The starting design is a 119-residue nanobody set against a STAS domain-containing protein from Armatimonadota. Nothing here has been measured: every structure and every change in binding is a model's prediction.

Target sequence: MYLLSLHEDRSLIEASLGGRVTADEVSVLLDEIDEIVDQFESQGFSLLIDHSLAKTMDQHARAQLADLKDACLSRGAMKIVTVVASDEEVARNVNERFHWAMEGREQYVLDSSRIEWPATKVARTSLAA

Starting binder: QVQLVESGGGLVQPGGSLRLSCAASGSITSIFLMGWYRQAPGEQRESVASMTDDGTTNYADSVKGRFTISRDNAKNTVALQMNSLKPEDTAVYYCHAVLRDGRIFDPYWGQGTQVTVSS

Co-folded model of the target and the binder:
Amino acid sequence: MYLLSLHEDRSLIEASLGGRVTADEVSVLLDEIDEIVDQFESQGFSLLIDHSLAKTMDQHARAQLADLKDACLSRGAMKIVTVVASDEEVARNVNERFHWAMEGREQYVLDSSRIEWPATKVARTSLAA
Amino acid sequence: QVQLVESGGGLVQPGGSLRLSCAASGSITSIFLMGWYRQAPGEQRESVASMTDDGTTNYADSVKGRFTISRDNAKNTVALQMNSLKPEDTAVYYCHAVLRDGRIFDPYWGQGTQVTVSS
């Protein structure tokens, strides 16, 4: 399962993943993120992905999550921060995705409480109807 | 600010050896991971080898058995011993480090050093 939150003051999309994370679930998550990003397409945004409490994430789910990150980066994500459960996961992700880490576009952490988010233009949300 | 400086690159014949070294300097908190990646002309960057502060190593399949990574934690240095070099190992080799500040991990990398394996 996952939970999405939008923090408009920072143009931050927060996704928390828990339990058994499947590739289909991650694909649905991307669809929802795309709808949110459509509201901010000409503006930058940041993404926080917290899967530190996920019980399992198989190889297909991990591959789909990598695809999700790539899609968000191509759609204008200024920074993606991923909260993982262990030092081993930090090392694995840095080794697998070092080109984005090199550019400062991806960061891996055990705790998101002290992350500084990039400054963005003020988001304009027109979801009222 | 943190700086990484590579050394030891050069020209070598196939089957030869080189040893790369990298030193970290500046405002060093704690170095969680040091390692090497490379980029050949027209190719994407690839991870070569890395070592965490507890000594756990990771190697790309293409270099396993030929390359050996080592760290000197007291000097904040990492080295890569490259044996049995092949023309396909020709690339710019970059040092990288991930510094830990509590639960936050910050990556850094160097300017690169050229390794050329040619007859």

Residues are numbered sequentially along each chain, not by an antibody scheme. The binder's F32 and L33, in CDR1, rest on a target helix around A91, and its S50, in CDR2, hydrogen-bonds to target N95. Framework residues Y37, R45, S47 and W109 cover the target's F98 and M102. In CDR3, R100 forms a salt bridge with target D87, while binder residues 103 to 106 follow a target strand and the loop beyond it. Each mutant is compared with the reference, the best design so far.

Gain, loss or no change in binding from R103→S, in CDR3?

Prediction: Gain. Serine keeps the backbone pairing with target L110, trading arginine's additional hydrogen bond there for one to the backbone of target D111. Binder D101 also picks up a salt bridge with target R114, perhaps helped by the removal of a nearby positive charge. This mutant becomes the reference.

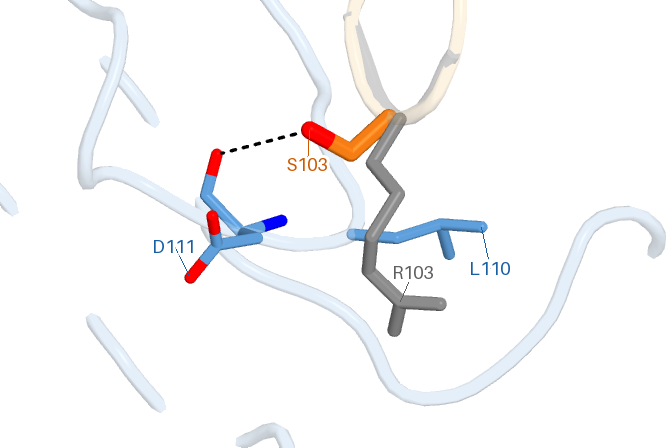
R103→S beside target L110 and D111, with the old side chain in gray, the new one in orange and target residues in blue. In every panel, a dashed line is a polar contact in that particular model; the description keeps to bonds found in a majority of the models.

Do F32→R and L33→Y, together in CDR1, compromise binding?

Prediction: Yes, severely. Both original side chains lie against target A91, with phenylalanine also reaching D87 and V90. The mutant cannot be placed reliably on the target. Losing a snug hydrophobic fit may be why, but neither mutation can be singled out.

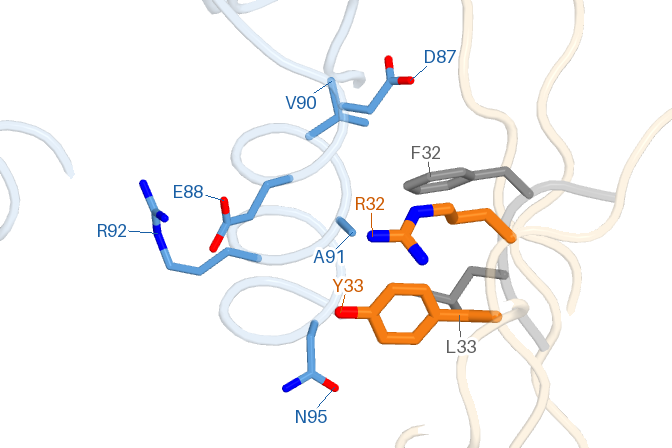
F32→R and L33→Y near target D87, V90, A91 and N95.

Does I104→E, in CDR3, improve binding, or is it a liability?

Prediction: It is a serious liability. Isoleucine nestles against target V109 and R114, whereas glutamate yields no dependable binding arrangement. Despite the nearby arginine, this spot appears to prefer a nonpolar side chain.

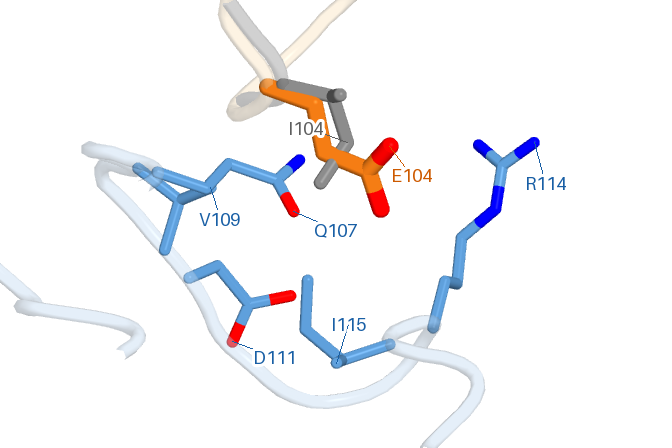
I104→E among target Q107, V109, D111, R114 and I115.

Compared with the reference, does the CDR2 mutant with T56→R and N58→Y bind better?

Prediction: Yes, much better. Threonine has no lasting contact, but arginine reaches a salt bridge with target D87 and leans on E88, a good match for this acidic patch. Tyrosine lies against target N95, which asparagine only grazes. The binder's framework also gains contacts with target H99 and N95, although CDR1 loses some packing. The mutations share the credit, and both enter the reference.

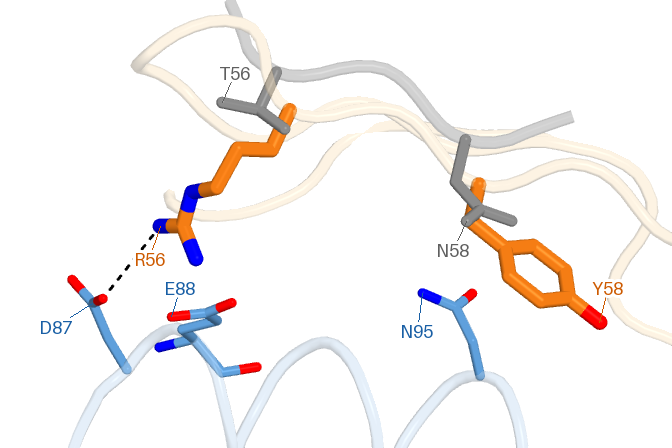
T56→R and N58→Y with target D87, E88 and N95.

Should we worry about binding with D101→E and F105→Y in CDR3?

Prediction: Yes, it worsens sharply. Aspartate holds target R114 through a salt bridge and a backbone hydrogen bond; the longer glutamate keeps neither, despite its identical charge. Tyrosine retains phenylalanine's contacts with target D87, V90 and L110. The lost hold on R114 is a plausible cause, though the added hydroxyl may cost something too.

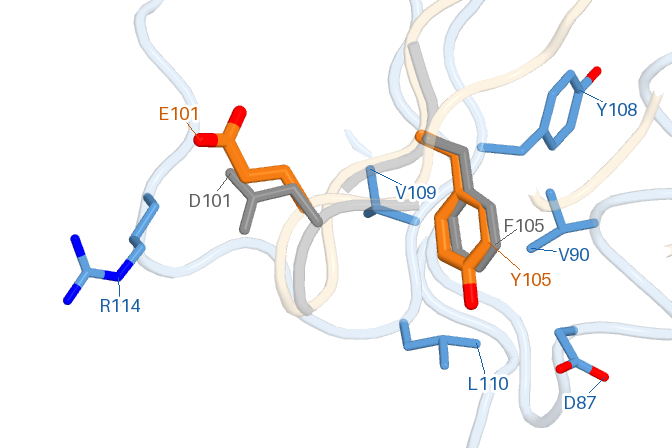
F105→Y and D101→E near target D87, V90, L110 and R114.

Gain, loss or no change from the CDR3 pair S103→V and F105→R?

Prediction: A large loss. Valine preserves serine's contacts with target L110 and D111. The new arginine still meets target V90 and L110 and forms a salt bridge with D87, but binder R56 loses its own bridge to that residue. Competition for D87, or the missing aromatic ring, could be responsible; valine cannot be cleared either.

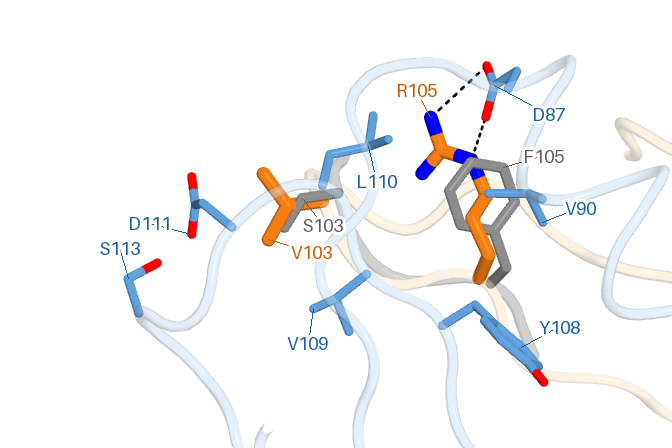
F105→R and S103→V with target D87, V90, Y108, L110 and D111.

Does T29→S, in CDR1, compromise binding?

Prediction: No, binding is essentially intact. Neither residue makes a lasting contact with the target, so the missing methyl group probably matters little. The reference keeps threonine.

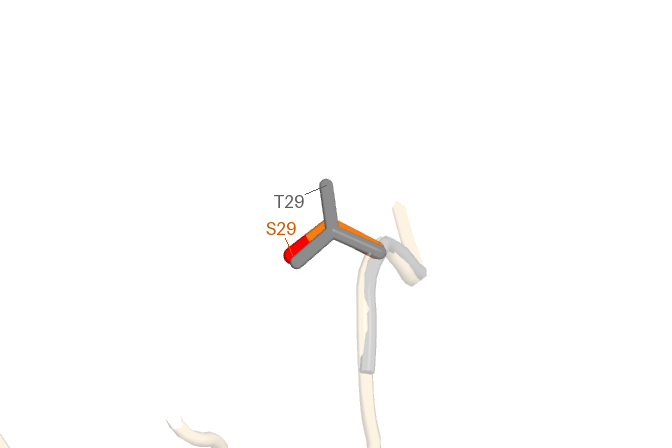
T29→S, with no target residue near enough to draw.

Is F32→D, in CDR1, an improvement or a liability?

Prediction: A major liability. Phenylalanine rests on target D87 and A91, and with aspartate the model finds no convincing placement for the binder. The mutation removes a broad nonpolar surface and would put a negative charge near D87, both likely penalties.

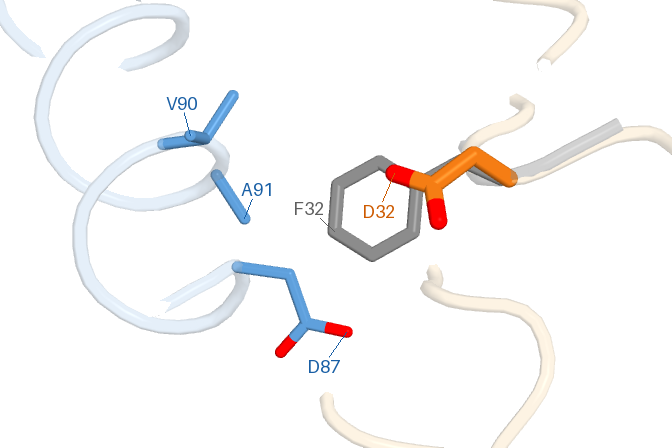
F32→D laid onto the reference's pose, beside target D87, V90 and A91.

Set against the reference, does the Y58→D mutant in CDR2 show improved binding?

Prediction: No, binding declines steeply. Aspartate only brushes target N95, where tyrosine sits firmly, and the binder's framework loses its contacts with target H99 and a hydrogen bond to N95. The large ring seems to help seat this whole side of the interface.

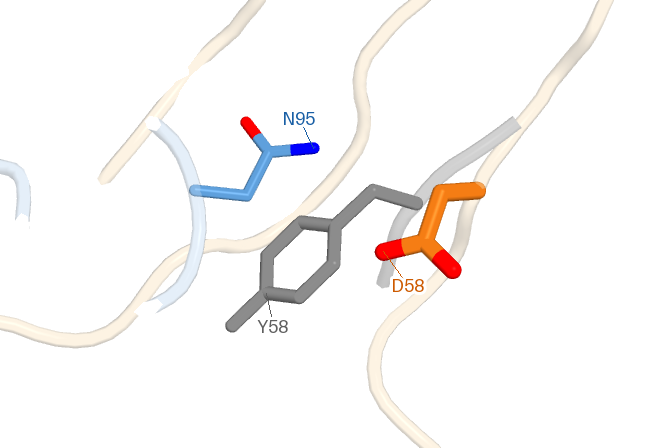
Y58→D next to target N95.

Are F32→W in CDR1 and S50→Y in CDR2 cause for concern?

Prediction: Yes, binding is much weaker. Tryptophan keeps phenylalanine's contacts and adds target V90. Tyrosine presses against target A91 and N95 but gives up serine's hydrogen bond to N95. Contacts with target H99 and E88 disappear elsewhere, suggesting that the combined bulk disturbs the fit.

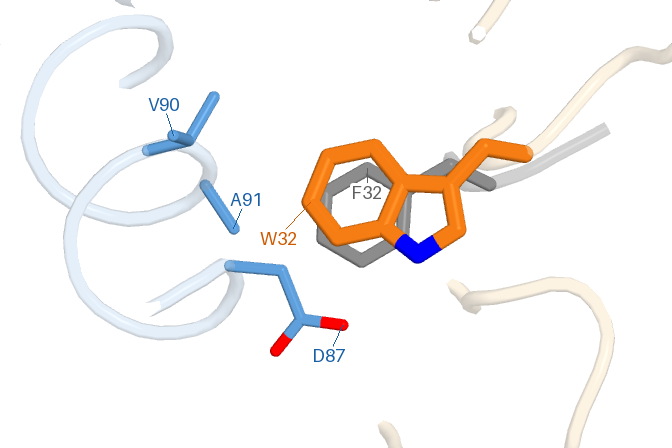
F32→W beside target D87, V90 and A91.

Gain, loss or no change from S103→R, which restores the original CDR3 residue?

Prediction: Loss. Arginine makes the same contacts as serine with target L110 and D111, but binder D101 loses its backbone hydrogen bond to target R114. As in the first mutant, position 103 seems to act through its neighbor.

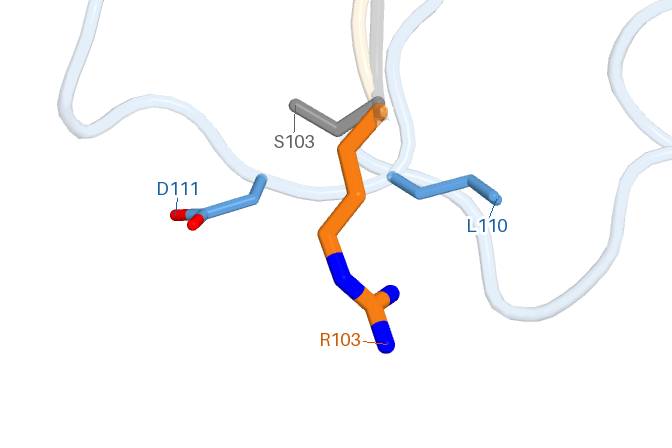
S103→R alongside target L110 and D111.

Do I28→V and L33→I, both in CDR1, compromise binding?

Prediction: They do not; they strengthen it. Position 28 has no stable target contact before or after. At 33, leucine only skims target V94 and N95, while isoleucine settles against A91. That closer fit is the likelier explanation, though neither mutation is tried alone. Both join the reference.

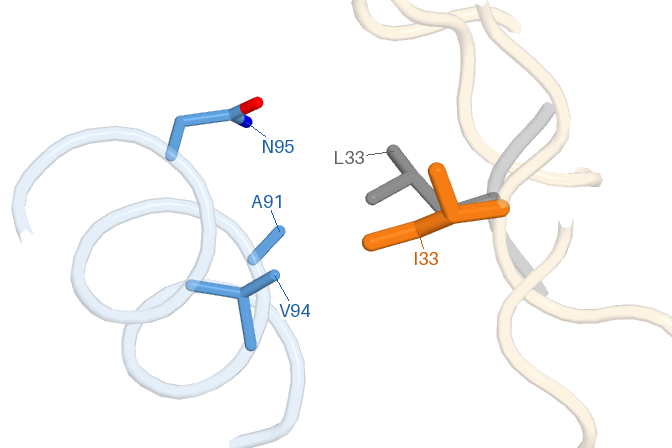
L33→I near target A91, V94 and N95.

Does S103→D, in CDR3, help binding or hinder it?

Prediction: It hinders it. The backbone pairing with target L110 survives, but aspartate brings its negative charge close to target D111, and the two probably repel. Farther away, binder R45 loses its hydrogen bond to target H99 and its salt bridge with target E103.

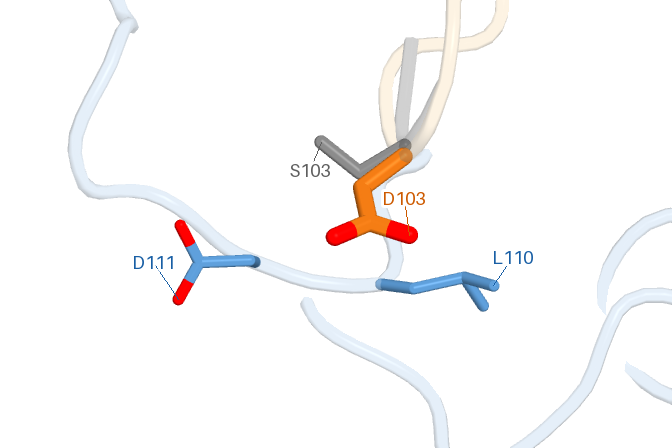
S103→D with target L110 and D111.

Does the CDR3 mutant R100→M bind better than the reference?

Prediction: No, far worse. Arginine's salt bridge with target D87 vanishes, methionine finds no lasting partner, and the binder shifts on the target. A long side chain without the charge is apparently not enough to anchor it.

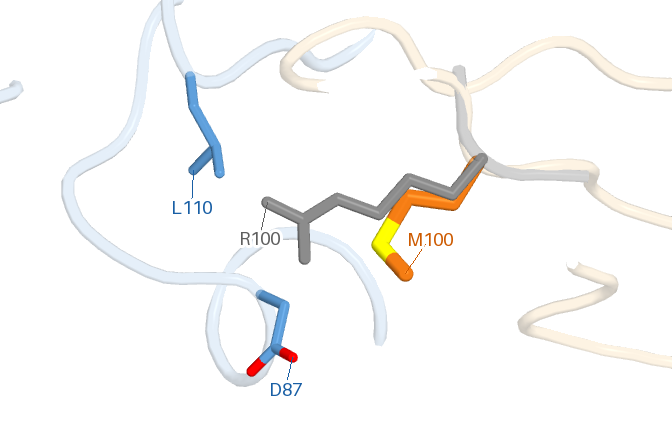
R100→M near target D87 and L110.

Should we worry about D53→S in CDR2?

Prediction: No, it seems to leave binding alone. Neither aspartate nor serine engages the target consistently, which fits the neutral result. The reference is unchanged.

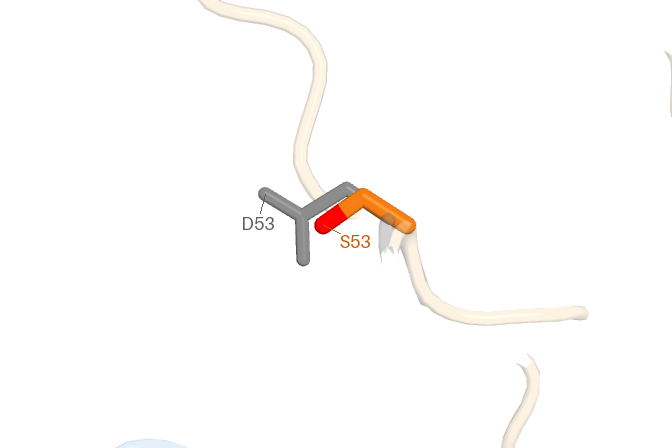
D53→S, with no target residue within drawing range.

Gain, loss or no change from R100→G with D101→F, in CDR3?

Prediction: A heavy loss. The pair removes the salt bridges to target D87 and R114, and no trustworthy complex emerges. Losing both charged anchors is the likely reason, and glycine may also loosen the loop.

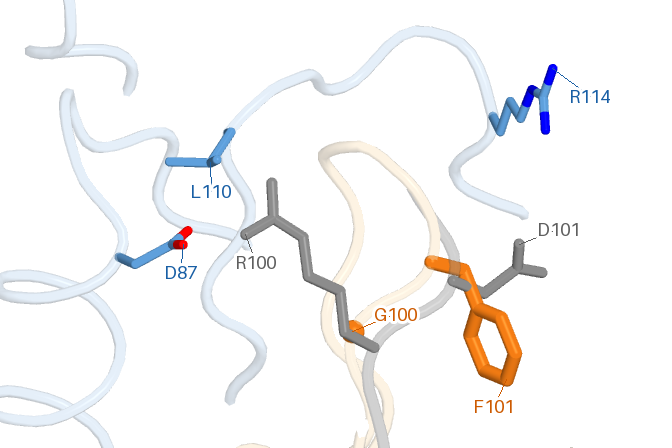
R100→G and D101→F with target D87, L110 and R114.

Is binding compromised by I104→S and Y108→A in the binder's CDR3?

Prediction: Yes, badly. Isoleucine's packing against target V109 and R114 gives way to serine's faint touch on Q107 and V109, and binder D101 loses its salt bridge. Binder Y108 has no steady contact, and alanine scarcely reaches target M102. Position 104 is the stronger suspect, given the earlier glutamate mutant, but the effects are not separated.

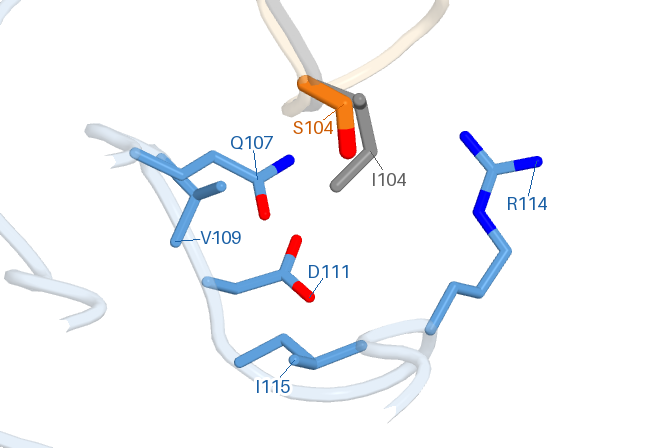
I104→S amid target Q107, V109, R114 and I115.

Do Y58→T in CDR2 and S103→D in CDR3 improve binding, or are they a liability?

Prediction: They are a severe liability. Threonine hardly meets target N95, tyrosine's packing partner, and aspartate again sits close to the like charge of target D111. Binder R45 also loses contacts with target H99 and M102. Since S103→D alone costs less, losing the tyrosine probably adds to the damage.

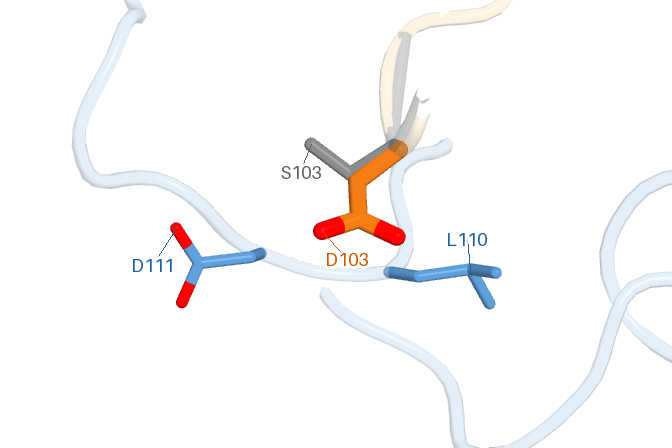
S103→D in the double mutant, beside target L110 and D111.

The best design overall carries I28→V, L33→I, T56→R, N58→Y and R103→S. It is predicted to bind far better than the starting design, and its interface is modelled with confidence.

Final binder: QVQLVESGGGLVQPGGSLRLSCAASGSVTSIFIMGWYRQAPGEQRESVASMTDDGRTYYADSVKGRFTISRDNAKNTVALQMNSLKPEDTAVYYCHAVLRDGSIFDPYWGQGTQVTVSS

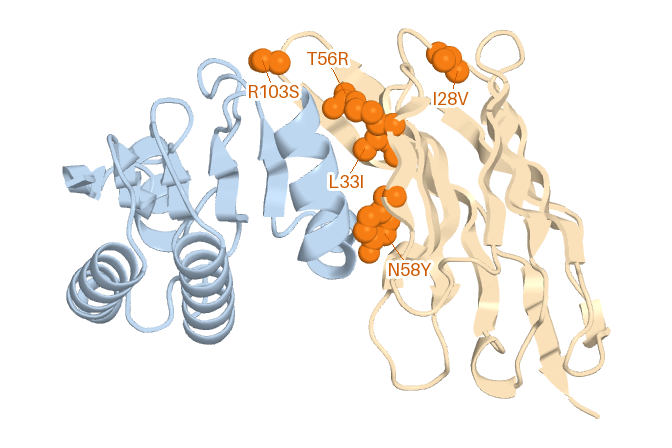
The whole final complex, with the target in pale blue, the binder in pale orange and side chains that differ from the start as orange spheres.

What, then, does this target want from a binder? The predictions favor well-placed charges: arginines at binder positions 56 and 100 for target D87, and aspartate at 101 for target R114. They favor nonpolar packing from binder F32 and I33 on the helix around target A91, and from binder I104 and F105 against target V109 and L110. Target N95 suits a tyrosine at binder position 58 and a small hydrogen-bonding serine at 50. Serine also fares best at binder position 103, whose backbone pairs with target L110, while the unchanged framework covers target F98, H99 and M102. The preferences at 33, 50, 56, 101 and 105 are less certain, since they rest on paired mutations.

The predictions argue against acidic residues at binder positions 32, 58, 103 and 104, against arginine at 103, and against removing the charge at 100, shrinking 58 or 104, or enlarging 32 and 50 together. Serine substitutions away from the interface, at 29 and 53, are expected to change little.